# The interface between a nanobody and a STAS domain-containing protein

## The starting design and its site

The starting design is a 115-residue nanobody, modelled with all three CDR loops and part of its framework against a STAS domain-containing protein from Rhodobacterales. Every structure and outcome described here is computed, and none has been measured.

Target sequence: MTRHVPLHDRLDHRSAPALLEALRAGAGDDLVLDAADVRHLGALPLQILLSAAKTRAASGRSTRLVNASDACLEMLDLFGFTPDTLTRPETWT

Starting design: QLQLVESGGGLVQAGGSMRLSCAASRNLIIPYMGWHRQAPGKQRELVAKIFVDVIGYADSVKGRFTISRDNTKNTVYLQMNSLKVEDTAVYYCAAEPLISDEYYWGQGTQVTVSS

Predicted structure:
């Protein structure tokens, strides 16, 4: 019912294909993104996270981002997101 | 290595309008562009963002400001209407091109709203 995905420390355009594959696996489950190790978060990986949350919301599934470090929170803030708003597509716009 | 050049700032009376532009110096794929501002004595804050299919605004500017972009020119715009004195700030363009995974800032342009 719930898929736990540990995020890597550097999420950039080079790591994006592996991230996408990890999120497509178990697409029917609720999603928990574990951001404990994240120290860099680029725009393309962020787009992949937004798409995963949107897809799950469309089928009544939840997404959560947990354990975000101060560094991860700062990166999200540059793009105008918090862990809560990132995973709640109804709050975008 | 990416340069962002803002233009359009200046002095305007409260209630007026102003349009800012920001052009990227290179023809790159840029999935994220946005506008931030920093008022005197305040921290820099996001004003508006355009991220592929997501457009968002700070609550303080919703309904008054509009972000748009022209992907053929790698240019982002900020249309600012119904300006208030509290909108006075240095406005910074920001972008993250795909291949660099780096967040770039423009030099900033001063917007001053007088009563």
């Amino acid at each position: 019912m719930t898929r736990h995905v540990p995020l890597h420390d550097r999420l950039d355009h080079r790591s994006a294909p592996a991230l996408l594959e990890a999120l497509r696996a178990g697409a029917g489950d609720d999603l928990v993104l574990d951001a404990a190790d994240v120290r860099h978060l680029g725009a393309l990986p962020l787009q992949i996270l937004l798409s995963a949350a949107k897809t799950r919301a469309a089928s009544g599934r939840s997404t959560r981002l947990v354990n975000a470090s101060d560094a991860c929170l700062e990166m999200l803030d540059l793009f105008g997101f918090t862990p809560d708003t990132l995973t709640r597509p109804e709050t975008w716009t | 290595q990416l340069q962002l050049v803002e233009s359009g700032g200046g002095l305007v009376q409260a209630g007026g309008s102003m349009r800012l532009s920001c052009a990227a110096s290179r023809n790159l794929i840029i999935p994220y562009m946005g506008w931030h501002r920093q008022a005197p004595g305040k921290q820099r804050e996001l004003v508006a963002k355009i991220f592929v299919d997501v457009i968002g605004y700070a609550d303080s500017v919703k309904g008054r400001f509009t972000i748009s972009r022209d992907n053929t020119k790698n240019t982002v715009y900020l249309q600012m209407n119904s300006l208030k004195v509290e909108d006075t700030a240095v406005y910074y363009c920001a972008a993250e091109p795909l291949i660099s995974d780096e967040y770039y800032w423009g030099q900033g342009t001063q917007v001053t709203v007088s009563s």

Numbering is sequential along each chain and follows no antibody scheme. Binder Y32, H36, Y103 and W105 gather around the target's helical L78 and F79. CDR2 covers the target helix bearing A43, Q47 and L50 and extends to F81 and W92, while CDR3 reaches the target loops carrying H13 and H40. Each candidate is made from, and compared with, the best design so far, called the parent sequence.

## The CDR loops around target F79, H13 and Q47

The first candidate is K49->L + I99->L. In CDR2, K49 hydrogen-bonds to the backbone of target F79 and G80 and lies against F81, while I99 in CDR3 only grazes target H13. The pair scores far below the parent sequence and has no reliable placement. Leucine cannot make lysine's side-chain hydrogen bonds, a plausible cause, although this candidate does not separate the two mutations.

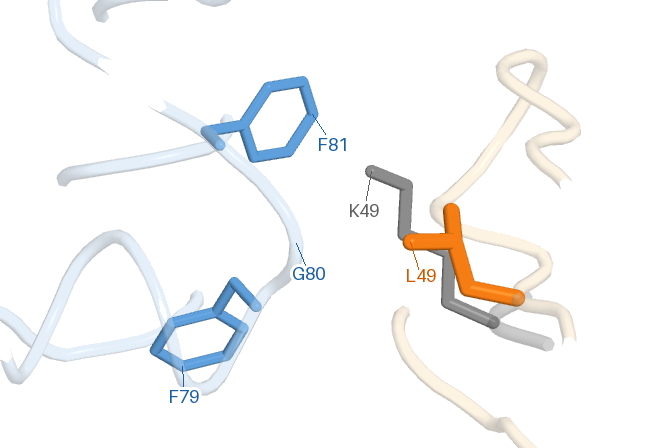
K49->L beside target F79, G80 and F81, with the old side chain gray, the new one orange and target residues blue. Throughout, dashed lines are the polar contacts of just the one model drawn; only those that persist from model to model count as bonds in the text.

D101->T alters a CDR3 aspartate that touches target D12 and H13, hydrogen-bonds to the side chain and backbone of H13, and bonds to target H40 through its own backbone. The result is a predicted loss. The complex is too uncertain to inspect, but threonine may be unable to reproduce the bonds to H13.

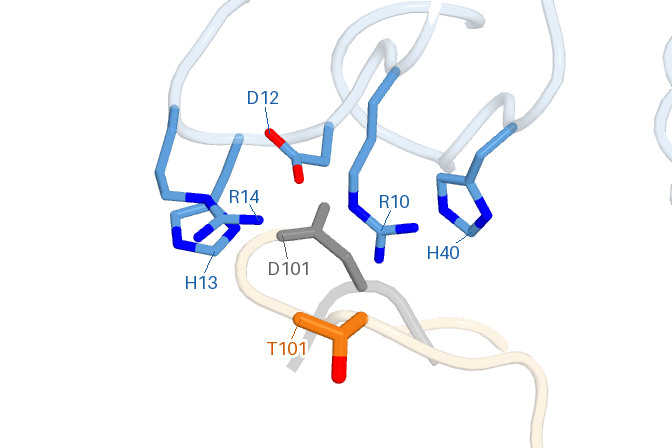
D101->T among target R10, D12, H13, R14 and H40.

V52->F enlarges a CDR2 residue that rests on target Q47. It scores about level with the parent sequence and is not kept. The ring reaches target L44 as well as Q47, while binder F51 loses contact with target F79, so the changes may offset each other.

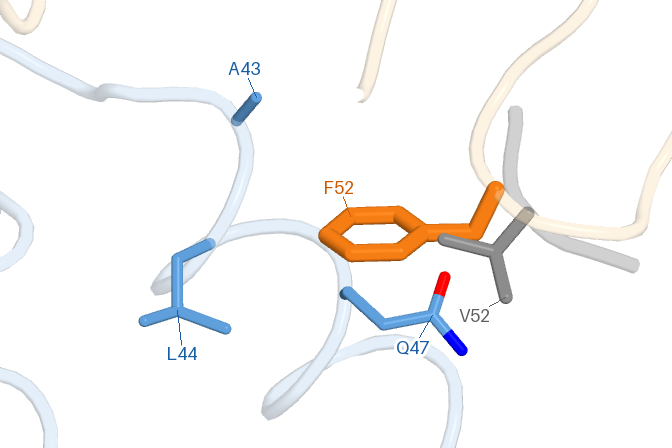
V52->F beside target A43, L44 and Q47.

D101->K reverses the charge of the residue bonded to target H13, next to the acidic D12. The mutation is expected to hurt badly, and no dependable arrangement emerges. Although lysine might seem a good partner for D12, target R10 and R14 are also nearby and could repel it.

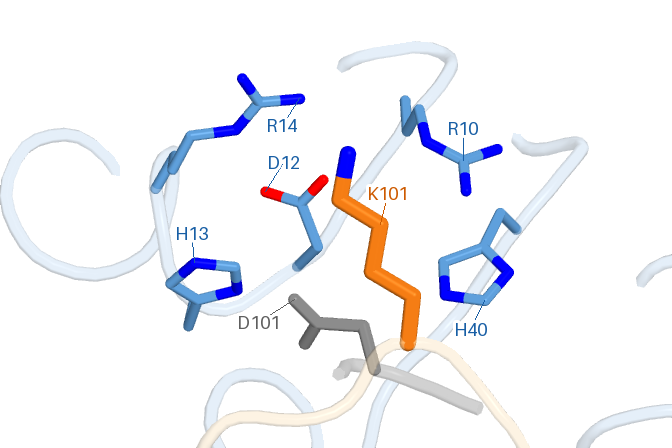
D101->K with target R10, D12, H13, R14 and H40.

Y32->R replaces the CDR1 tyrosine that leans on target F79 and hydrogen-bonds to the backbone of L78. A large predicted loss follows, with the binder's position unresolved. A flexible, charged side chain probably suits this hydrophobic patch poorly.

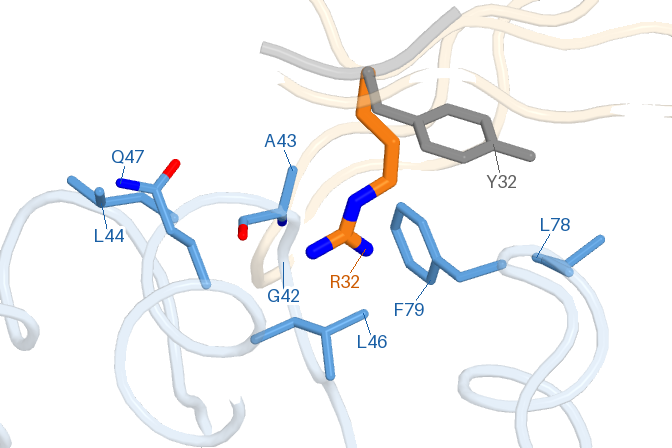
Y32->R, laid onto the parent sequence's pose, near target A43, L78 and F79.

K49->I changes only the lysine that bonds to the backbone of target F79 and G80. This candidate scores far below the parent sequence and cannot be placed with confidence. Replacing K49 is thus enough for a large loss, which suggests that its amino group matters despite the aromatic surroundings.

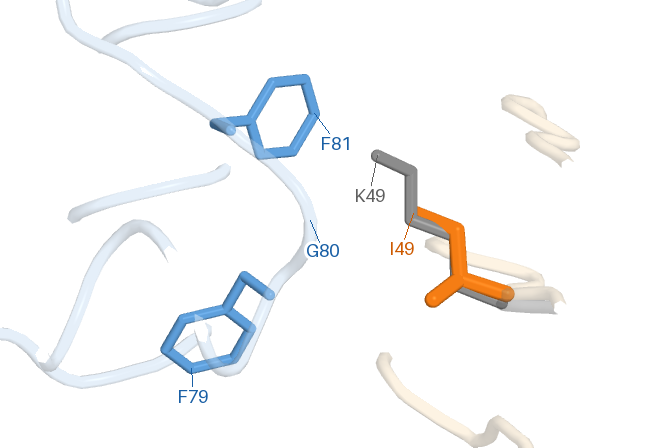
K49->I next to target F79, G80 and F81.

P31->R puts a long side chain where a CDR1 proline touches target A43. The prediction is essentially unchanged, and proline stays. Arginine keeps the A43 contact, reaches target L44 and hydrogen-bonds to Q47, while binder F51 parts from target F79. The added contacts may only repay that loss and the cost of ordering a flexible side chain.

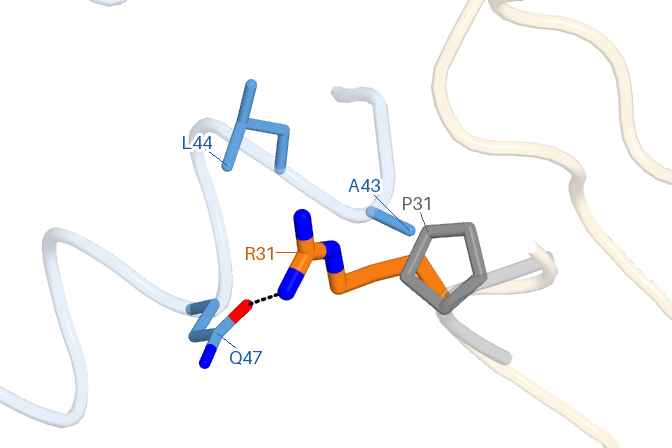
P31->R alongside target A43, L44 and Q47.

D101->Y sets an aromatic ring in place of the aspartate that engages target D12, H13 and H40. It scores below the parent sequence, with no trustworthy model of the complex. Tyrosine is probably too long to recreate aspartate's hydrogen bonds.

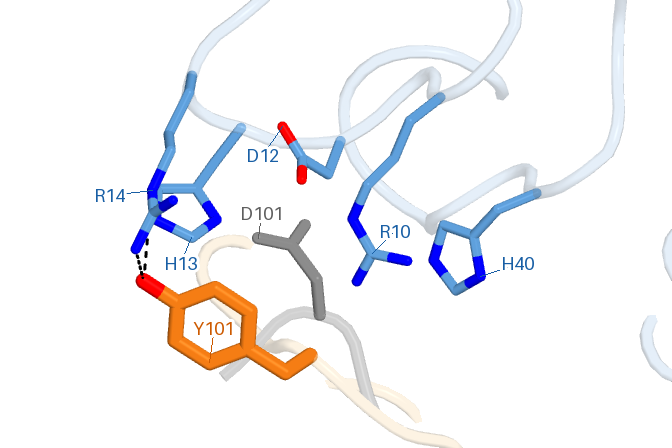
D101->Y near target R10, D12, H13, R14 and H40.

Y32->F removes the hydroxyl from the tyrosine that contacts target F79 and bonds to the L78 backbone. The predicted gain is large, and this candidate becomes the parent sequence. F32 stays against F79 without the hydrogen bond, and F79 now touches binder E96 instead of binder F51. Burying the hydroxyl may have cost more than its bond returned, a reading that also fits the result with arginine.

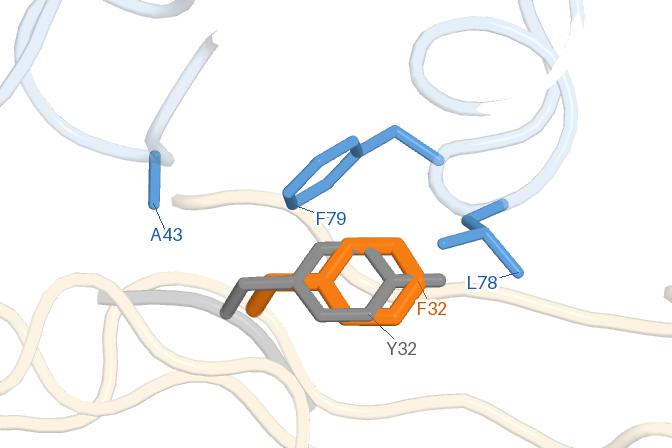
Y32->F beside target A43, L78 and F79.

## The helical face around target A43

E96->V shortens a CDR3 glutamate that contacts target G42, A43 and F79 and hydrogen-bonds to the A43 backbone. It is expected to hurt. Valine still touches A43 and F79 but gives up G42 and the bond, and binder K49 and F51 both lose contact with target F81. A new salt bridge from binder E102 to target R10 does not make up the difference. Glutamate plausibly caps the start of the helix, where backbone amides need an acceptor.

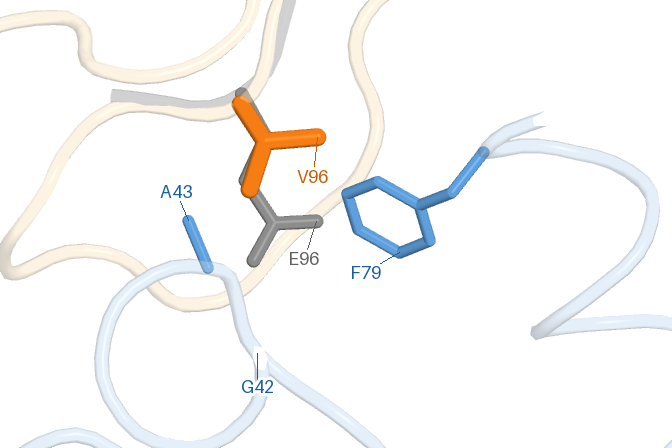
E96->V with target G42, A43 and F79.

F51->W + L98->Y enlarges two residues: F51 in CDR2, which contacts target A43, L46, Q47, L50 and F81, and L98 in CDR3, which meets target L44. Together they score far below the parent sequence. W51 adds target F79 and Y98 adds target H13, but binder V52 comes away from target Q47. The extra bulk may disturb the fit, though neither mutation can be blamed individually.

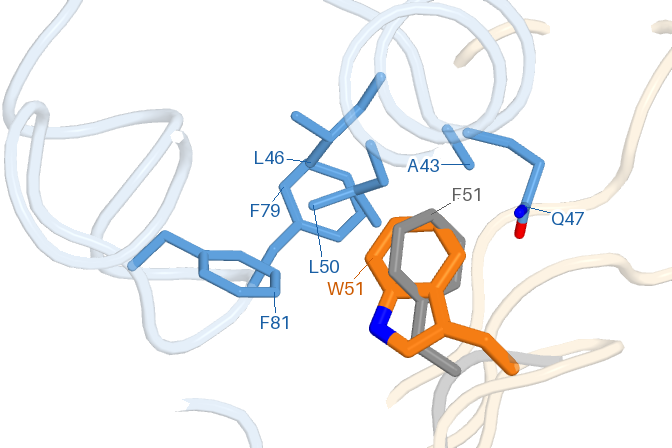
F51->W among target A43, L46, Q47, L50, F79 and F81.

F32->V + V52->N removes the ring that meets target F79 and makes the residue on target Q47 polar. The outcome is a large predicted loss, with no settled binding geometry. Either the smaller surface at position 32 or the polarity at 52 could be responsible, as could both.

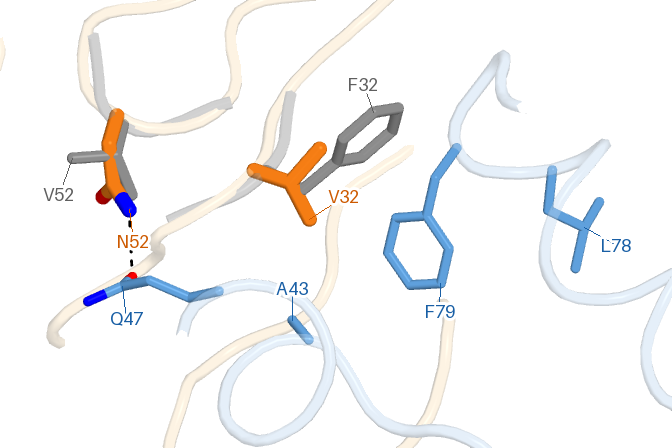
F32->V + V52->N near target A43, Q47, L78 and F79.

## The loop carrying target H13

D101->R introduces a long cation where aspartate bonds to target H13 and H40. It scores far below the parent sequence. R101 touches H13 and R14 and bonds through its backbone to R10 and H40, but it no longer bonds to H13 and sits near the positive charges of R10 and R14. Binder S100 replaces I99 in a backbone bond to H13, and binder K49 leaves target F81. Repulsion would explain why arginine and lysine fare worse here than neutral replacements.

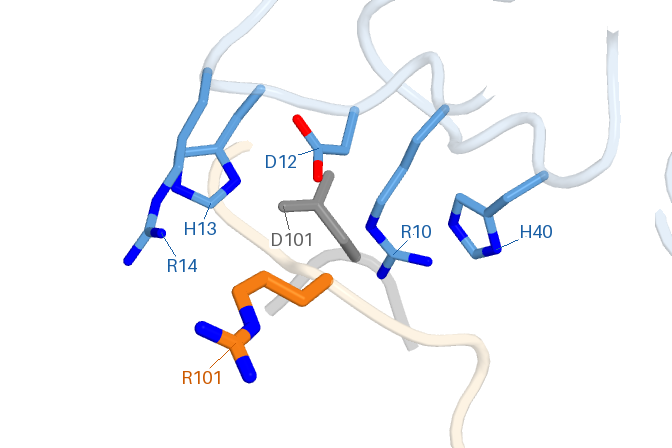
D101->R amid target R10, D12, H13, R14 and H40.

D101->N preserves the shape of that H13-bonded aspartate while removing its charge. This gives a predicted loss. Asparagine retains the contacts with target D12 and H13, including the hydrogen bonds to H13, but the backbone bond to H40 disappears. Elsewhere, binder D53 gains a salt bridge to target K54. Bonding to H13 therefore seems insufficient, and the negative charge probably contributes despite the nearness of D12.

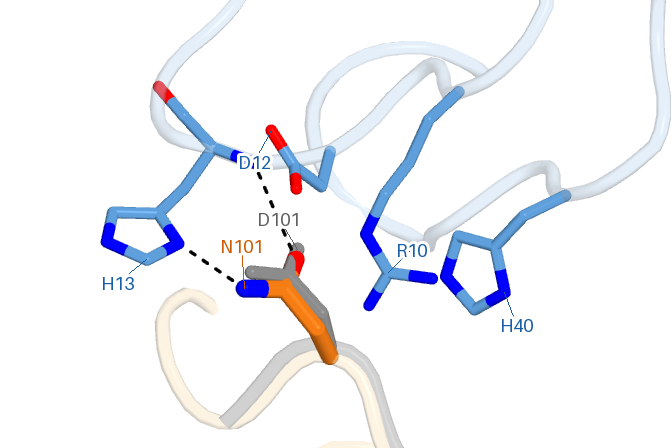
D101->N beside target R10, D12, H13 and H40.

## CDR2, the target's C-terminus and the edge of CDR1

I55->L changes a CDR2 residue that just brushes target T93. It is expected neither to help nor to hurt, and is not carried forward. L55 makes a backbone hydrogen bond to T93, but a bond to a potentially mobile chain end may be worth little.

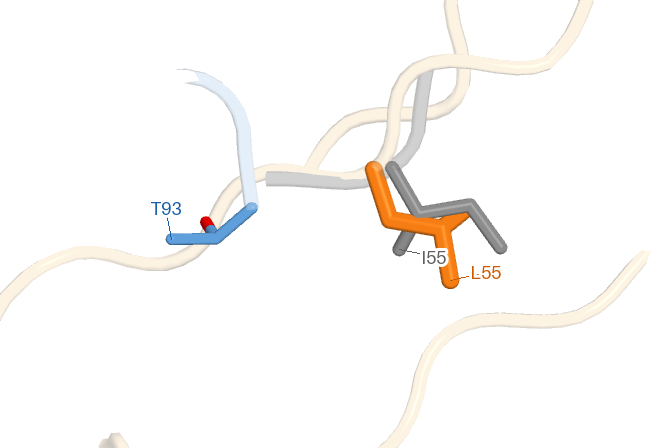
I55->L next to target T93.

F51->L trims the side chain lying against target A43, L46, Q47, L50 and F81. The candidate scores above the parent sequence and replaces it. Leucine keeps only A43, L46 and Q47. Meanwhile, binder K62 bonds to the backbone of target T93, and binder L98 settles against target H13, taking over the backbone bond from I99. A smaller residue may let the whole binder seat better, consistent with the loss in the candidate containing W51.

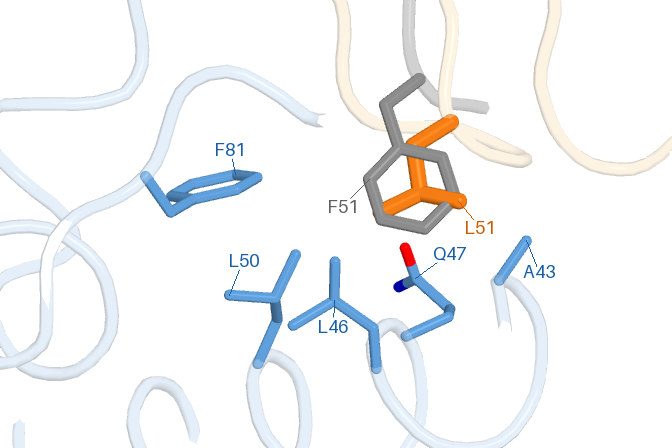
F51->L with target A43, L46, Q47, L50 and F81.

V52->F + V54->L enlarges the CDR2 valines that touch target Q47 and W92, respectively. The pair brings a predicted gain and becomes the parent sequence. F52 adds target L44, L54 remains on W92, and binder E96 stops packing against target A43. Fuller hydrophobic coverage is a likely reason. V52->F alone makes no clear difference in the starting design, but the background has since changed, so the credit cannot go to L54 alone.

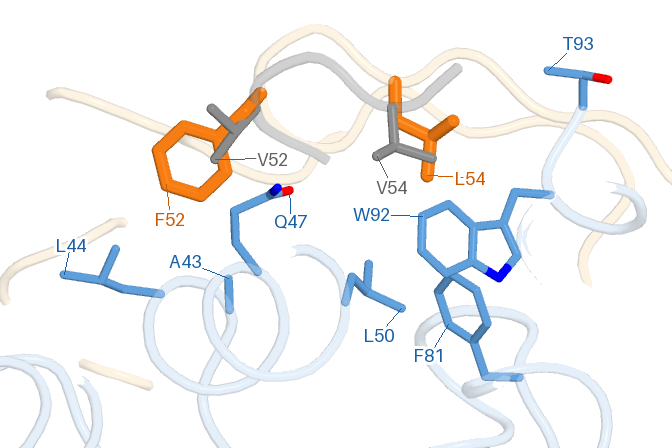
V52->F + V54->L near target L44, Q47, L50 and W92.

L28->I alters a CDR1 residue with no persistent contact with the target. It scores much the same as the parent sequence, which is retained. Isoleucine also makes no lasting contact, which probably explains the indifference.

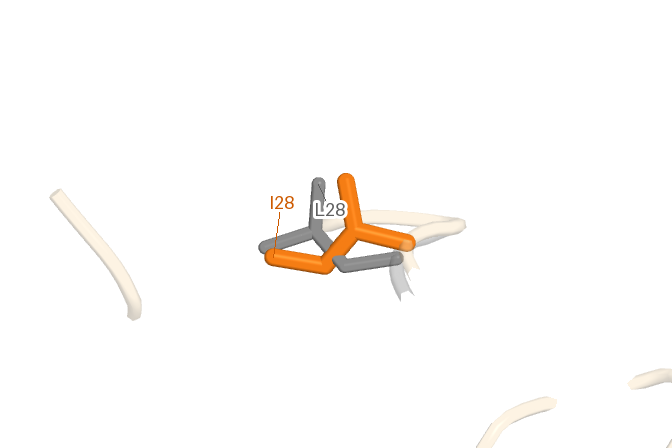
L28->I, with no target residue close enough to be drawn.

F52->V + L54->F shrinks the residue on target L44 and Q47 and enlarges the one on target W92. The combination is expected to hurt. V52 keeps only Q47, whereas F54 spreads across Q47, L50 and W92, and binder E96 regains target A43 but loses F79. The ring seems better placed at 52 than at 54, although the two effects are not separated.

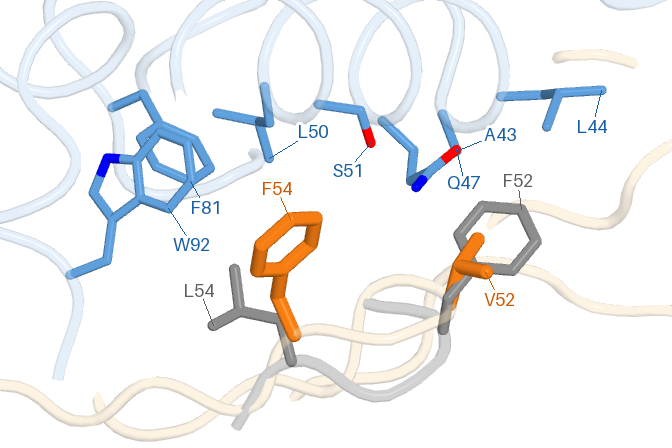
F52->V + L54->F beside target L44, Q47, L50 and W92.

## The interface as a whole

The best design overall carries Y32->F + F51->L + V52->F + V54->L. It scores far above the starting design, and its interface is predicted with confidence.

Final design: QLQLVESGGGLVQAGGSMRLSCAASRNLIIPFMGWHRQAPGKQRELVAKILFDLIGYADSVKGRFTISRDNTKNTVYLQMNSLKVEDTAVYYCAAEPLISDEYYWGQGTQVTVSS

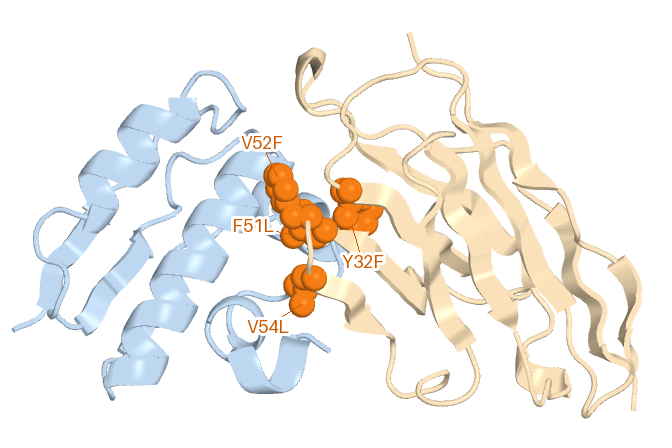
The whole final complex, with the target pale blue, the binder pale orange and side chains that differ from the start as orange spheres.

The predictions favor a hydrophobic cover for target L78 and F79, supplied by binder F32 together with H36, L46, Y103 and W105. Position 32 does best with a plain aromatic ring, while the other four are untested. In CDR2, they favor leucine at 51 against target A43 and L46, and the pairing of phenylalanine at 52, on target L44 and Q47, with leucine at 54, on target W92.

They also favor keeping three charged binder residues: K49 for the backbone of target F79 and G80, E96 for the backbone of target A43, and D101 for target H13. The mutations tried at binder positions 28, 31 and 55 matter little, and added contacts alone are a poor guide. Extra bulk at 51 and 98 is disfavored, at least in combination. The predictions argue most clearly against hydrophobic replacements at 49 or 96, arginine at 32, and giving up aspartate at 101, especially for a positive charge.